Engineer: The target is an LprI N-terminal domain-containing protein from Azohydromonas: MVLKLSHLGAALLLAWAVGASAADIEPARCVAVLKLHSNDLAEQVKDGNAARRPELLQTLRQGAAFIGSAYLHDDLGDEDSAKDRLAAAEDEVRQLDAPQARALRTRCSTQADTLMQQAPGWQRKVVDHFAQARMKKLLQPPH

The starting binder is a nanobody, numbered sequentially along its chain: EVQLVESGGGVVQPGGSLRLSCVASRITYKLLVMAWYRQTPGNQRDWLATIFDSGDTDYADSVKGRFTVSRDNAKNTVYLQMNSLRPEDTALYYCRDFQKGYWGQGTLVTVSS

Co-folded model of the target and the binder:
């Protein structure tokens, strides 16, 4: 069950309250680092490295898990604030050096995997649906 | 800003039927993966059903066989057909967009004799 914090986030926060305290990374930073990684993977796949397709799809699933959680949409109904936070997170992540970015990505991937393992089956179907749709879009030739 | 708008709620007797509708406040915002939820006072919103752009559906056990989610892409509208209504179906019903995570304001369904 995925709910925003105002009404749906209470259920989501209850499901993840134990894991939220010391190790959790702000979801916008995780979406950003995973998005940048998936963009790089998509370019490699388009350049012929089909062996990276499974990693691309999994990275997209990981990003979608954060987007589908209440953490990103738990901003009290202000879509413009969420977009601004995501853009700021991308700028912050782009300023990281390579070891810092890899470390952040590894922690974010682990958090996303935990979120998916704890989610009900219907939520995992939604996550997979958006990841597959995003992969198809990223791998399409330019219009 | 986009807002989802539910409609079709009302008062109905047990055993009755209602059809809820959900549209986006902007006609250019295409409804893709959508779900219906309901909420009773003091409780969390409960997931009821999901409909994908493909038309595939998934239902909570509590409503399977009684509720049907459907879509009309030409009208950019998602529906919840609720049959064999029971007093425990009394709730505020919400649609939700999974693309951006929007919620509607809800439409009240009351099932009472």
């Amino acid at each position: 069950m995925v709910l925003k914090l105002s009404h749906l986030g209470a259920a989501l926060l209850l499901a993840w309250a134990v894991g939220a305290s010391a190790a959790d990374i702000e979801p916008a930073r995780c979406v950003a680092v995973l998005k940048l990684h998936s963009n790089d993977l998509a370019e490699q796949v388009k350049d012929g490295n089909a062996a990276r397709r499974p990693e691309l799809l999994q990275t997209l699933r990981q990003g979608a898990a954060f987007i589908g959680s209440a953490y990103l949409h738990d901003d009290l109904g202000d879509e413009d604030s969420a977009k601004d936070r995501l853009a700021a997170a991308e700028d912050e992540v782009r300023q990281l050096d390579a070891p810092q970015a890899r470390a952040l990505r590894t922690r974010c991937s682990t958090q996303a995997d935990t979120l998916m393992q704890q989610a009900p089956g219907w939520q995992r179907k939604v996550v997979d649906h958006f990841a597959q749709a995003r992969m198809k879009k990223l791998l399409q030739p330019p219009h | 800003e986009v807002q989802l708008v539910e409609s079709g709620g009302g008062v109905v007797q047990p055993g009755g039927s209602l059809r809820l509708s959900c549209v986006a406040s902007r006609i250019t915002y295409k409804l893709l993966v959508m779900a219906w939820y309901r909420q009773t006072p003091g409780n969390q919103r409960d997931w009821l059903a999901t409909i994908f752009d493909s038309g595939d559906t998934d239902y909570a056990d509590s409503v399977k066989g009684r509720f049907t989610v459907s879509r009309d892409n030409a009208k950019n509208t998602v529906y919840l057909q609720m049959n064999s209504l029971r007093p425990e179906d009394t709730a505020l019903y919400y649609c939700r967009d999974f693309q951006k995570g929007y919620w509607g304001q809800g439409t009240l369904v009351t099932v009472s004799s």

How does it sit?

Analyst: Its V33, W47, F52 and F98 cover a helical patch of target W122, K125, V126, H129 and F130. Binder D53 hydrogen-bonds to H129, D58 pairs with K125, and Y102 rests against E79. All structures and binding outcomes here are computed from modelled interfaces, not measured.

Engineer: F98 in CDR3 contacts target W122, V126 and F130. Would F98Q strengthen binding?

Analyst: Yes, greatly, the prediction says, and this becomes the working design. Q98 keeps only F130, but the pose shifts: binder Y37 reaches W122, and K100 forms a backbone hydrogen bond with target E79. Removing the bulky ring may allow better seating.

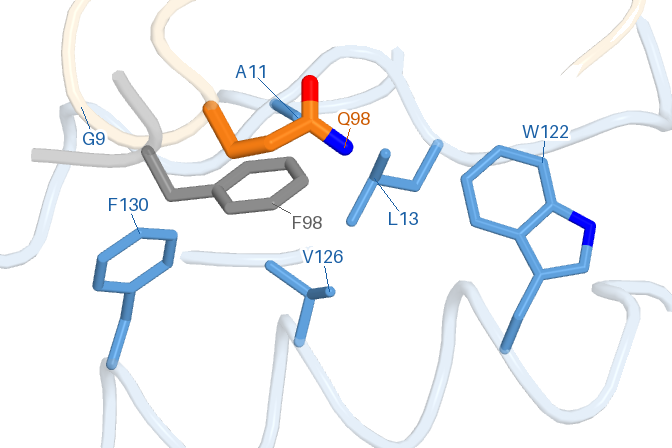
F98Q near target W122, V126 and F130, with the old side chain gray, the new orange and the target blue. Dashes in these pictures mark polar contacts in a single prediction; a bond that most other predictions lack is treated as absent in the text.

Engineer: Binder Q99 touches F130, while K100 holds E79. What do you predict for complex formation with Q99Y/K100I?

Analyst: It is predicted to be strongly disfavoured, with no reliable pose. Losing a positive charge beside acidic E79 could matter, though neither mutation is isolated.

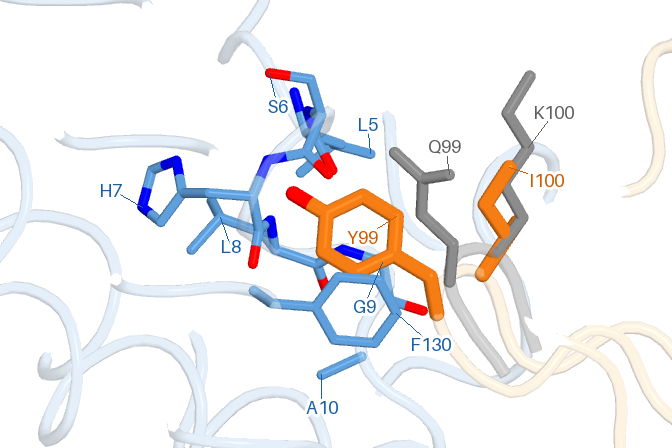
Q99Y/K100I overlaid on the earlier pose, near target F130 and L5 through A10.

Engineer: F52 in CDR2 lies against target K125, V126 and H129. What's the verdict on F52Q?

Analyst: Unfavorable: much weaker predicted binding, and no dependable placement. Glutamine probably cannot replace the ring's broad contact with this helix.

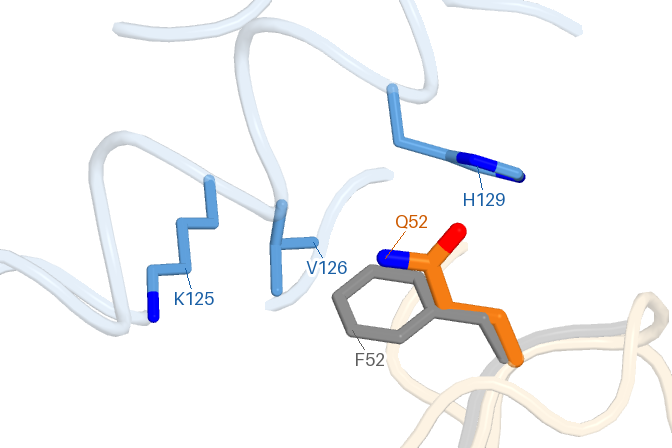
F52Q overlaid on the earlier pose, beside target K125, V126 and H129.

Engineer: In CDR2, T50 grazes V126, D53 bonds to H129 and D58 pairs with K125. Would T50P/D53F/D58S bind more tightly?

Analyst: No, predicted binding weakens sharply, and the pose is uncertain. Both acidic partners disappear and proline may distort the strand, so any could contribute.

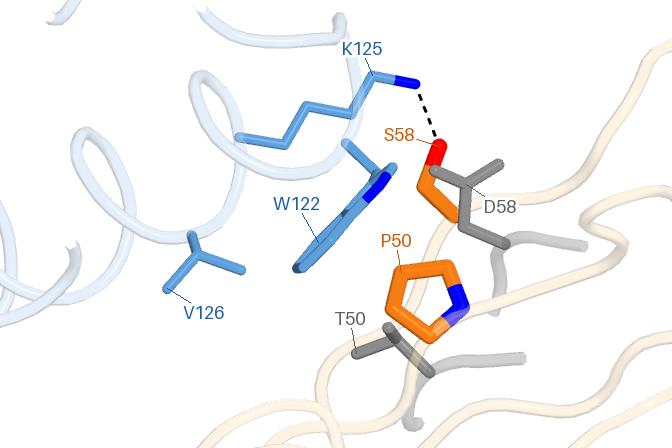
D58S and T50P near target W122, K125 and V126.

Engineer: L32 in CDR1 has no steady contact, and K100 holds target E79. How does L32G/K100R affect complex formation?

Analyst: It is predicted to be favoured, so both carry forward. G32 makes no steady contact, R100 repeats lysine's contacts, and D53 loses its bond to H129. The contacts don't explain the gain.

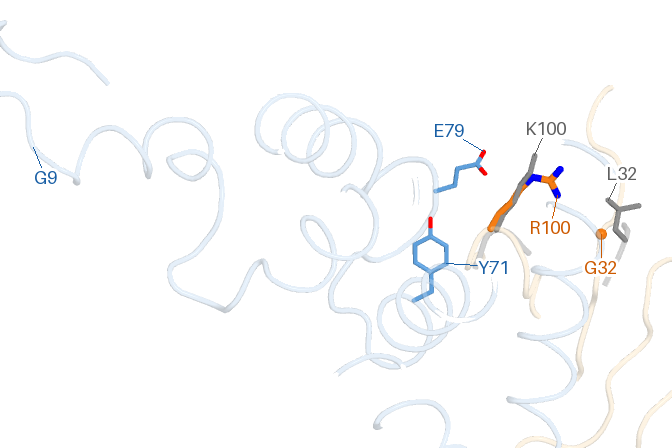
K100R and L32G with target Y71 and E79.

Engineer: Binder D58 pairs with K125, Q99 touches F130 and R100 holds E79. Your verdict on D58Q/Q99Y/R100S?

Analyst: Unfavorable, with far weaker predicted binding and no trustworthy pose. Removing two charges that complement the target may be responsible, but Q99Y could contribute.

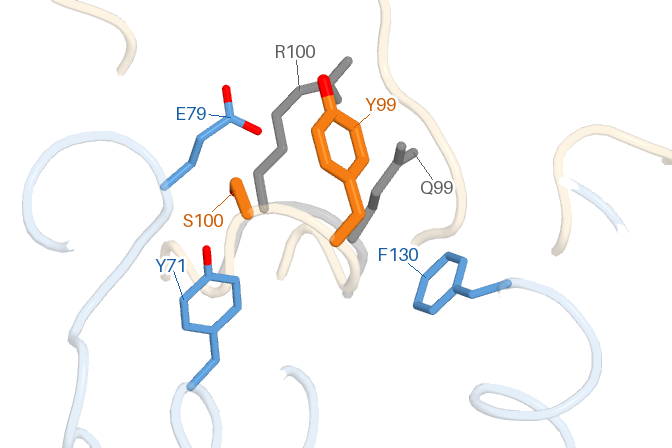
R100S and Q99Y overlaid on the earlier pose, near target Y71, E79 and F130.

Engineer: F52 covers the target helix, D53 now just brushes H129, and G101 in CDR3 skims Y71, G77 and D78. Would F52N/D53Y/G101P improve binding?

Analyst: No, it is expected to weaken greatly, with no clear placement. Losing the ring at 52 may suffice, as with F52Q, and proline could also constrain CDR3.

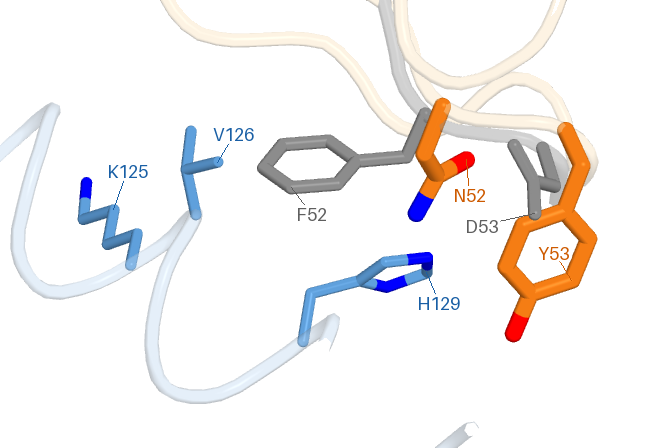
F52N and D53Y overlaid on the earlier pose, beside target K125, V126 and H129.

Engineer: Q99 rests on target F130, and G101 lies by the G77 and D78 loop. Predict complex formation with Q99F/G101K.

Analyst: It is predicted to be heavily disfavoured, without a reliable pose. Two larger side chains may crowd CDR3 against the target.

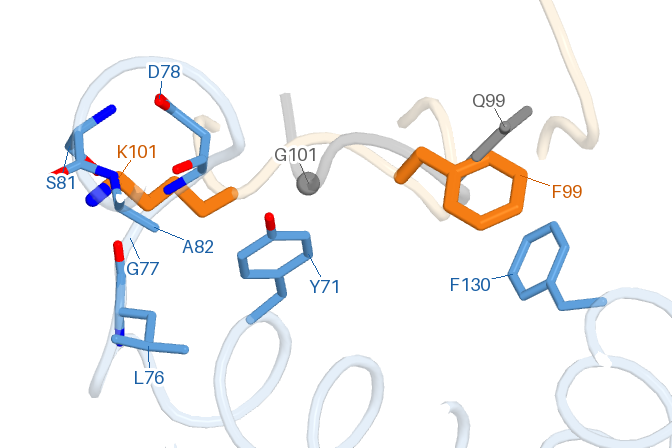
Q99F/G101K overlaid on the earlier pose, near target Y71, G77, D78 and F130.

Engineer: F52 covers K125, V126 and H129. In CDR3, R96 contacts target Y71 and L72, bonding to Y71's backbone, and Q98 touches F130. What's the verdict on F52Y/R96H/Q98L?

Analyst: Favorable: stronger predicted binding, making this the working design. Y52 keeps the ring's contacts and adds a hydrogen bond to V126's backbone. L98 reaches W122, V126 and F130, while H96 only grazes L72. Binder Y37 leaves W122, but D53 regains its H129 bond and R100 forms a salt bridge with E79. Tyrosine's hydroxyl and leucine's compact hydrophobic shape plausibly help, though the credit can't be divided.

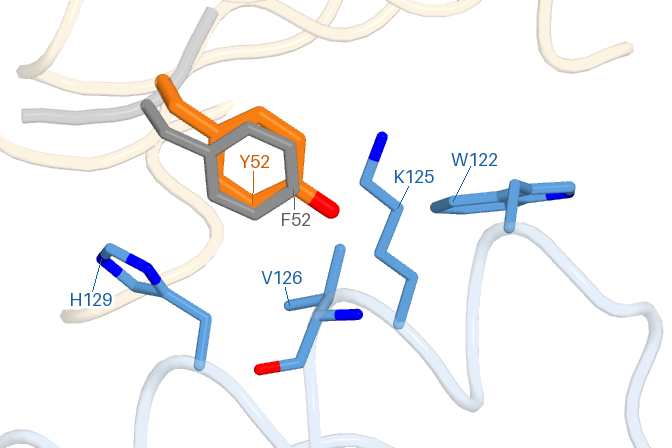
F52Y with target W122, K125, V126 and H129.

Engineer: G101 lightly touches target Y71, G77 and D78. Would G101T strengthen binding?

Analyst: No, it is predicted to weaken. T101 only brushes E79, binder Y52 and D58 lose packing against K125, and D53's bond to H129 goes. Glycine's small size or flexibility may help both loops seat together.

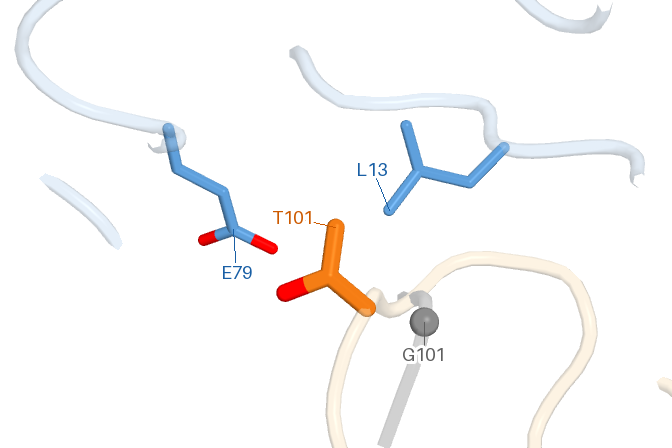
G101T near target L13 and E79, with the old binder overlaid on the new pose.

Engineer: Y52 bonds to V126's backbone, S54 in CDR2 has no steady contact, and R100 grips E79. How does complex formation fare with Y52F/S54N/R100Y?

Analyst: It is predicted to be strongly disfavoured. F52 packs without the hydrogen bond, N54 stays unengaged, and Y100 merely grazes Y71. Binder D53 loses its H129 bond, and Y102 loses its D78 contact and D80 bond. These polar losses probably add up.

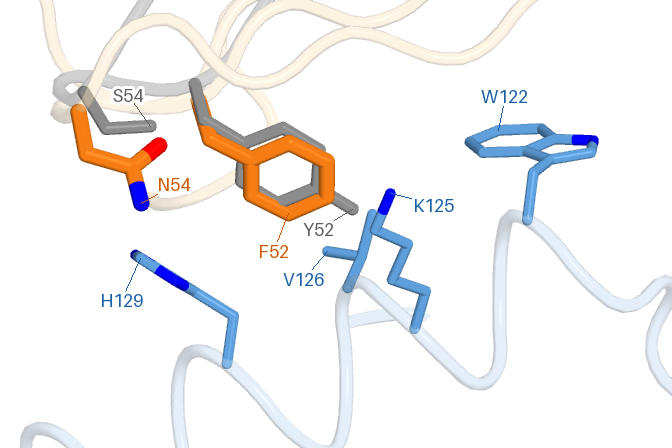
Y52F and S54N with target W122, K125, V126 and H129.

Engineer: R100 has both a backbone bond and a salt bridge with target E79. Your verdict on R100Y alone?

Analyst: Unfavorable: much weaker predicted binding. Y100's backbone bonds to target Y71 and binder Y102 bonds to E79, but the contacts of D53 with H129, L98 with W122 and Y102 with D78 suffer. Arginine's grip on E79 seems to anchor the wider interface.

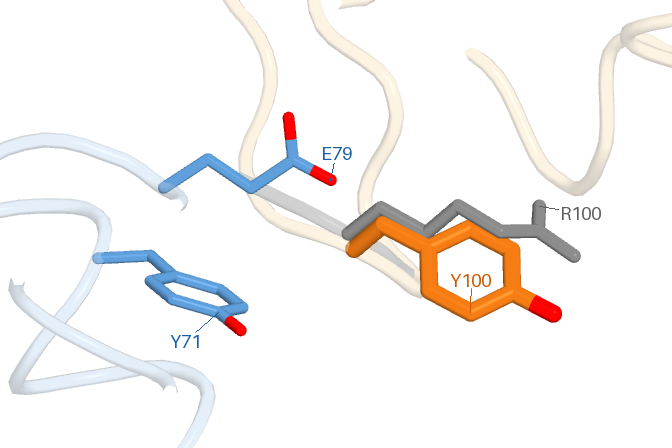
R100Y with target Y71 and E79.

Engineer: Y52 and D53 bond to the target helix, while Y102 in CDR3 contacts D78 and bonds to D80. Would Y52R/D53E/Y102R bind better?

Analyst: No, far worse in the prediction, with no dependable pose. Two contacting rings go, and arginine at 52 may be repelled by target K125.

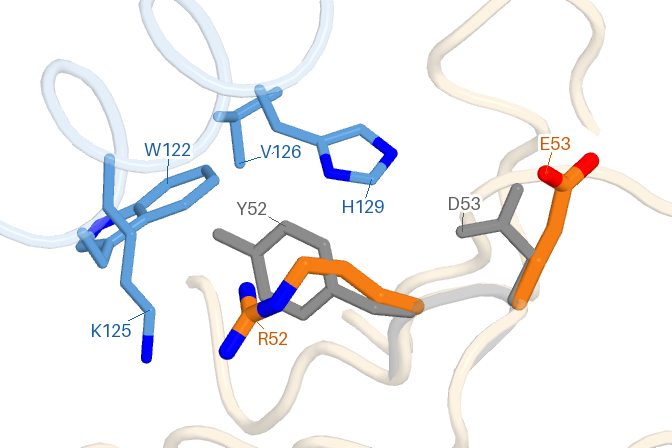
Y52R and D53E overlaid on the earlier pose, beside target K125, V126 and H129.

Engineer: V33 in CDR1 rests on target F130. What does V33L do to complex formation?

Analyst: It is predicted to leave it about unchanged, so valine stays. L33 also reaches V126 and H129, but Y52 loses packing on V126 and D53 its H129 bond. The gains and losses appear to cancel.

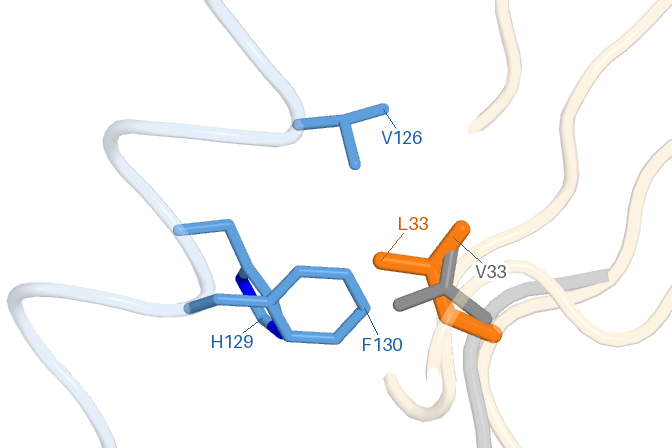
V33L with target V126, H129 and F130.

Engineer: Binder Y52 covers the helix, D53 bonds to H129 and Q99 touches F130. What's the verdict on Y52Q/D53Y/Q99V?

Analyst: Unfavorable: predicted binding falls steeply, and no reliable pose emerges. That fits the earlier cost of glutamine at 52, though the other mutations may contribute.

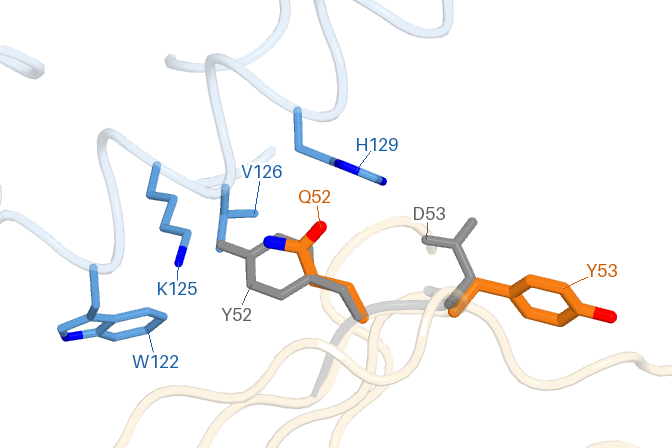
Y52Q and D53Y overlaid on the earlier pose, beside target K125, V126 and H129.

Engineer: G32 has no steady contact, Y52 bonds to target V126, and H96 grazes L72. Would G32I/Y52F/H96R strengthen binding?

Analyst: No, it is expected to weaken greatly. I32 brushes H129 and R96 recovers Y71, but F52 lacks the V126 bond and L98 loses W122 and F130. Those losses probably outweigh the gains, with no single mutation isolated.

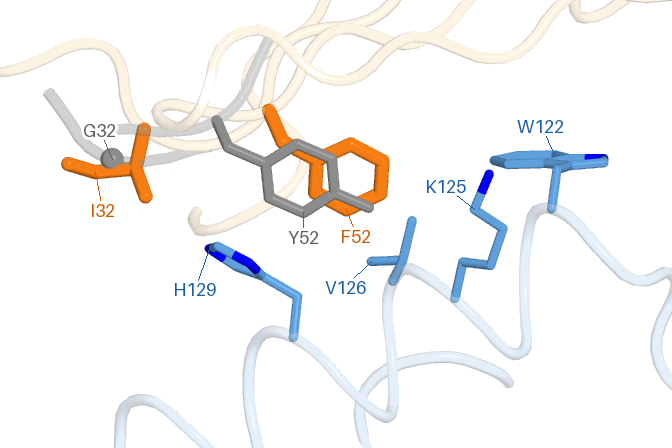
Y52F and G32I with target W122, K125, V126 and H129.

Engineer: Which design comes out best?

Analyst: The one carrying L32G/F52Y/R96H/F98L/K100R, with a confidently modelled interface and far stronger predicted binding than the start: EVQLVESGGGVVQPGGSLRLSCVASRITYKLGVMAWYRQTPGNQRDWLATIYDSGDTDYADSVKGRFTVSRDNAKNTVYLQMNSLRPEDTALYYCHDLQRGYWGQGTLVTVSS

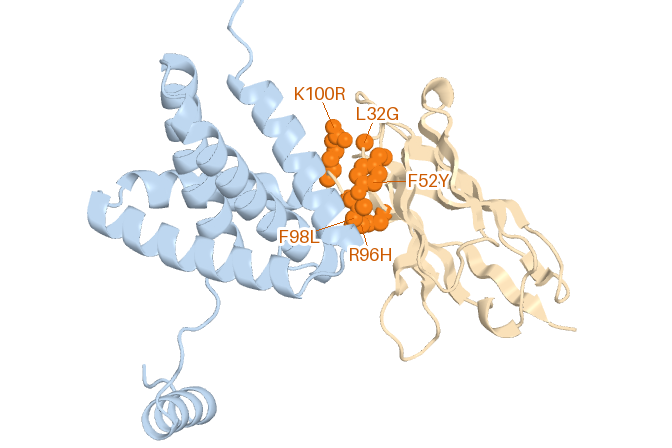
The final complex, target pale blue and binder pale orange, with changed side chains as orange spheres.

Engineer: What does this target want from a binder?

Analyst: The predictions favor covering two patches. On the W122 to F130 helix, they favor an aromatic ring at binder 52, probably tyrosine for its bond to V126, and leucine at 98 in the best combination. V33, W47 and Q99 complete the packing, while acidic D53 and D58 meet H129 and K125. At the target's acidic D78 to D80 stretch, they favor a positive residue at 100, arginine in the best design, beside G101 and Y102.

They argue against losing the ring at 52, putting tyrosine at 100 or enlarging G101. Replacing D53, D58 or Q99 also looks risky, though those changes only come in combinations.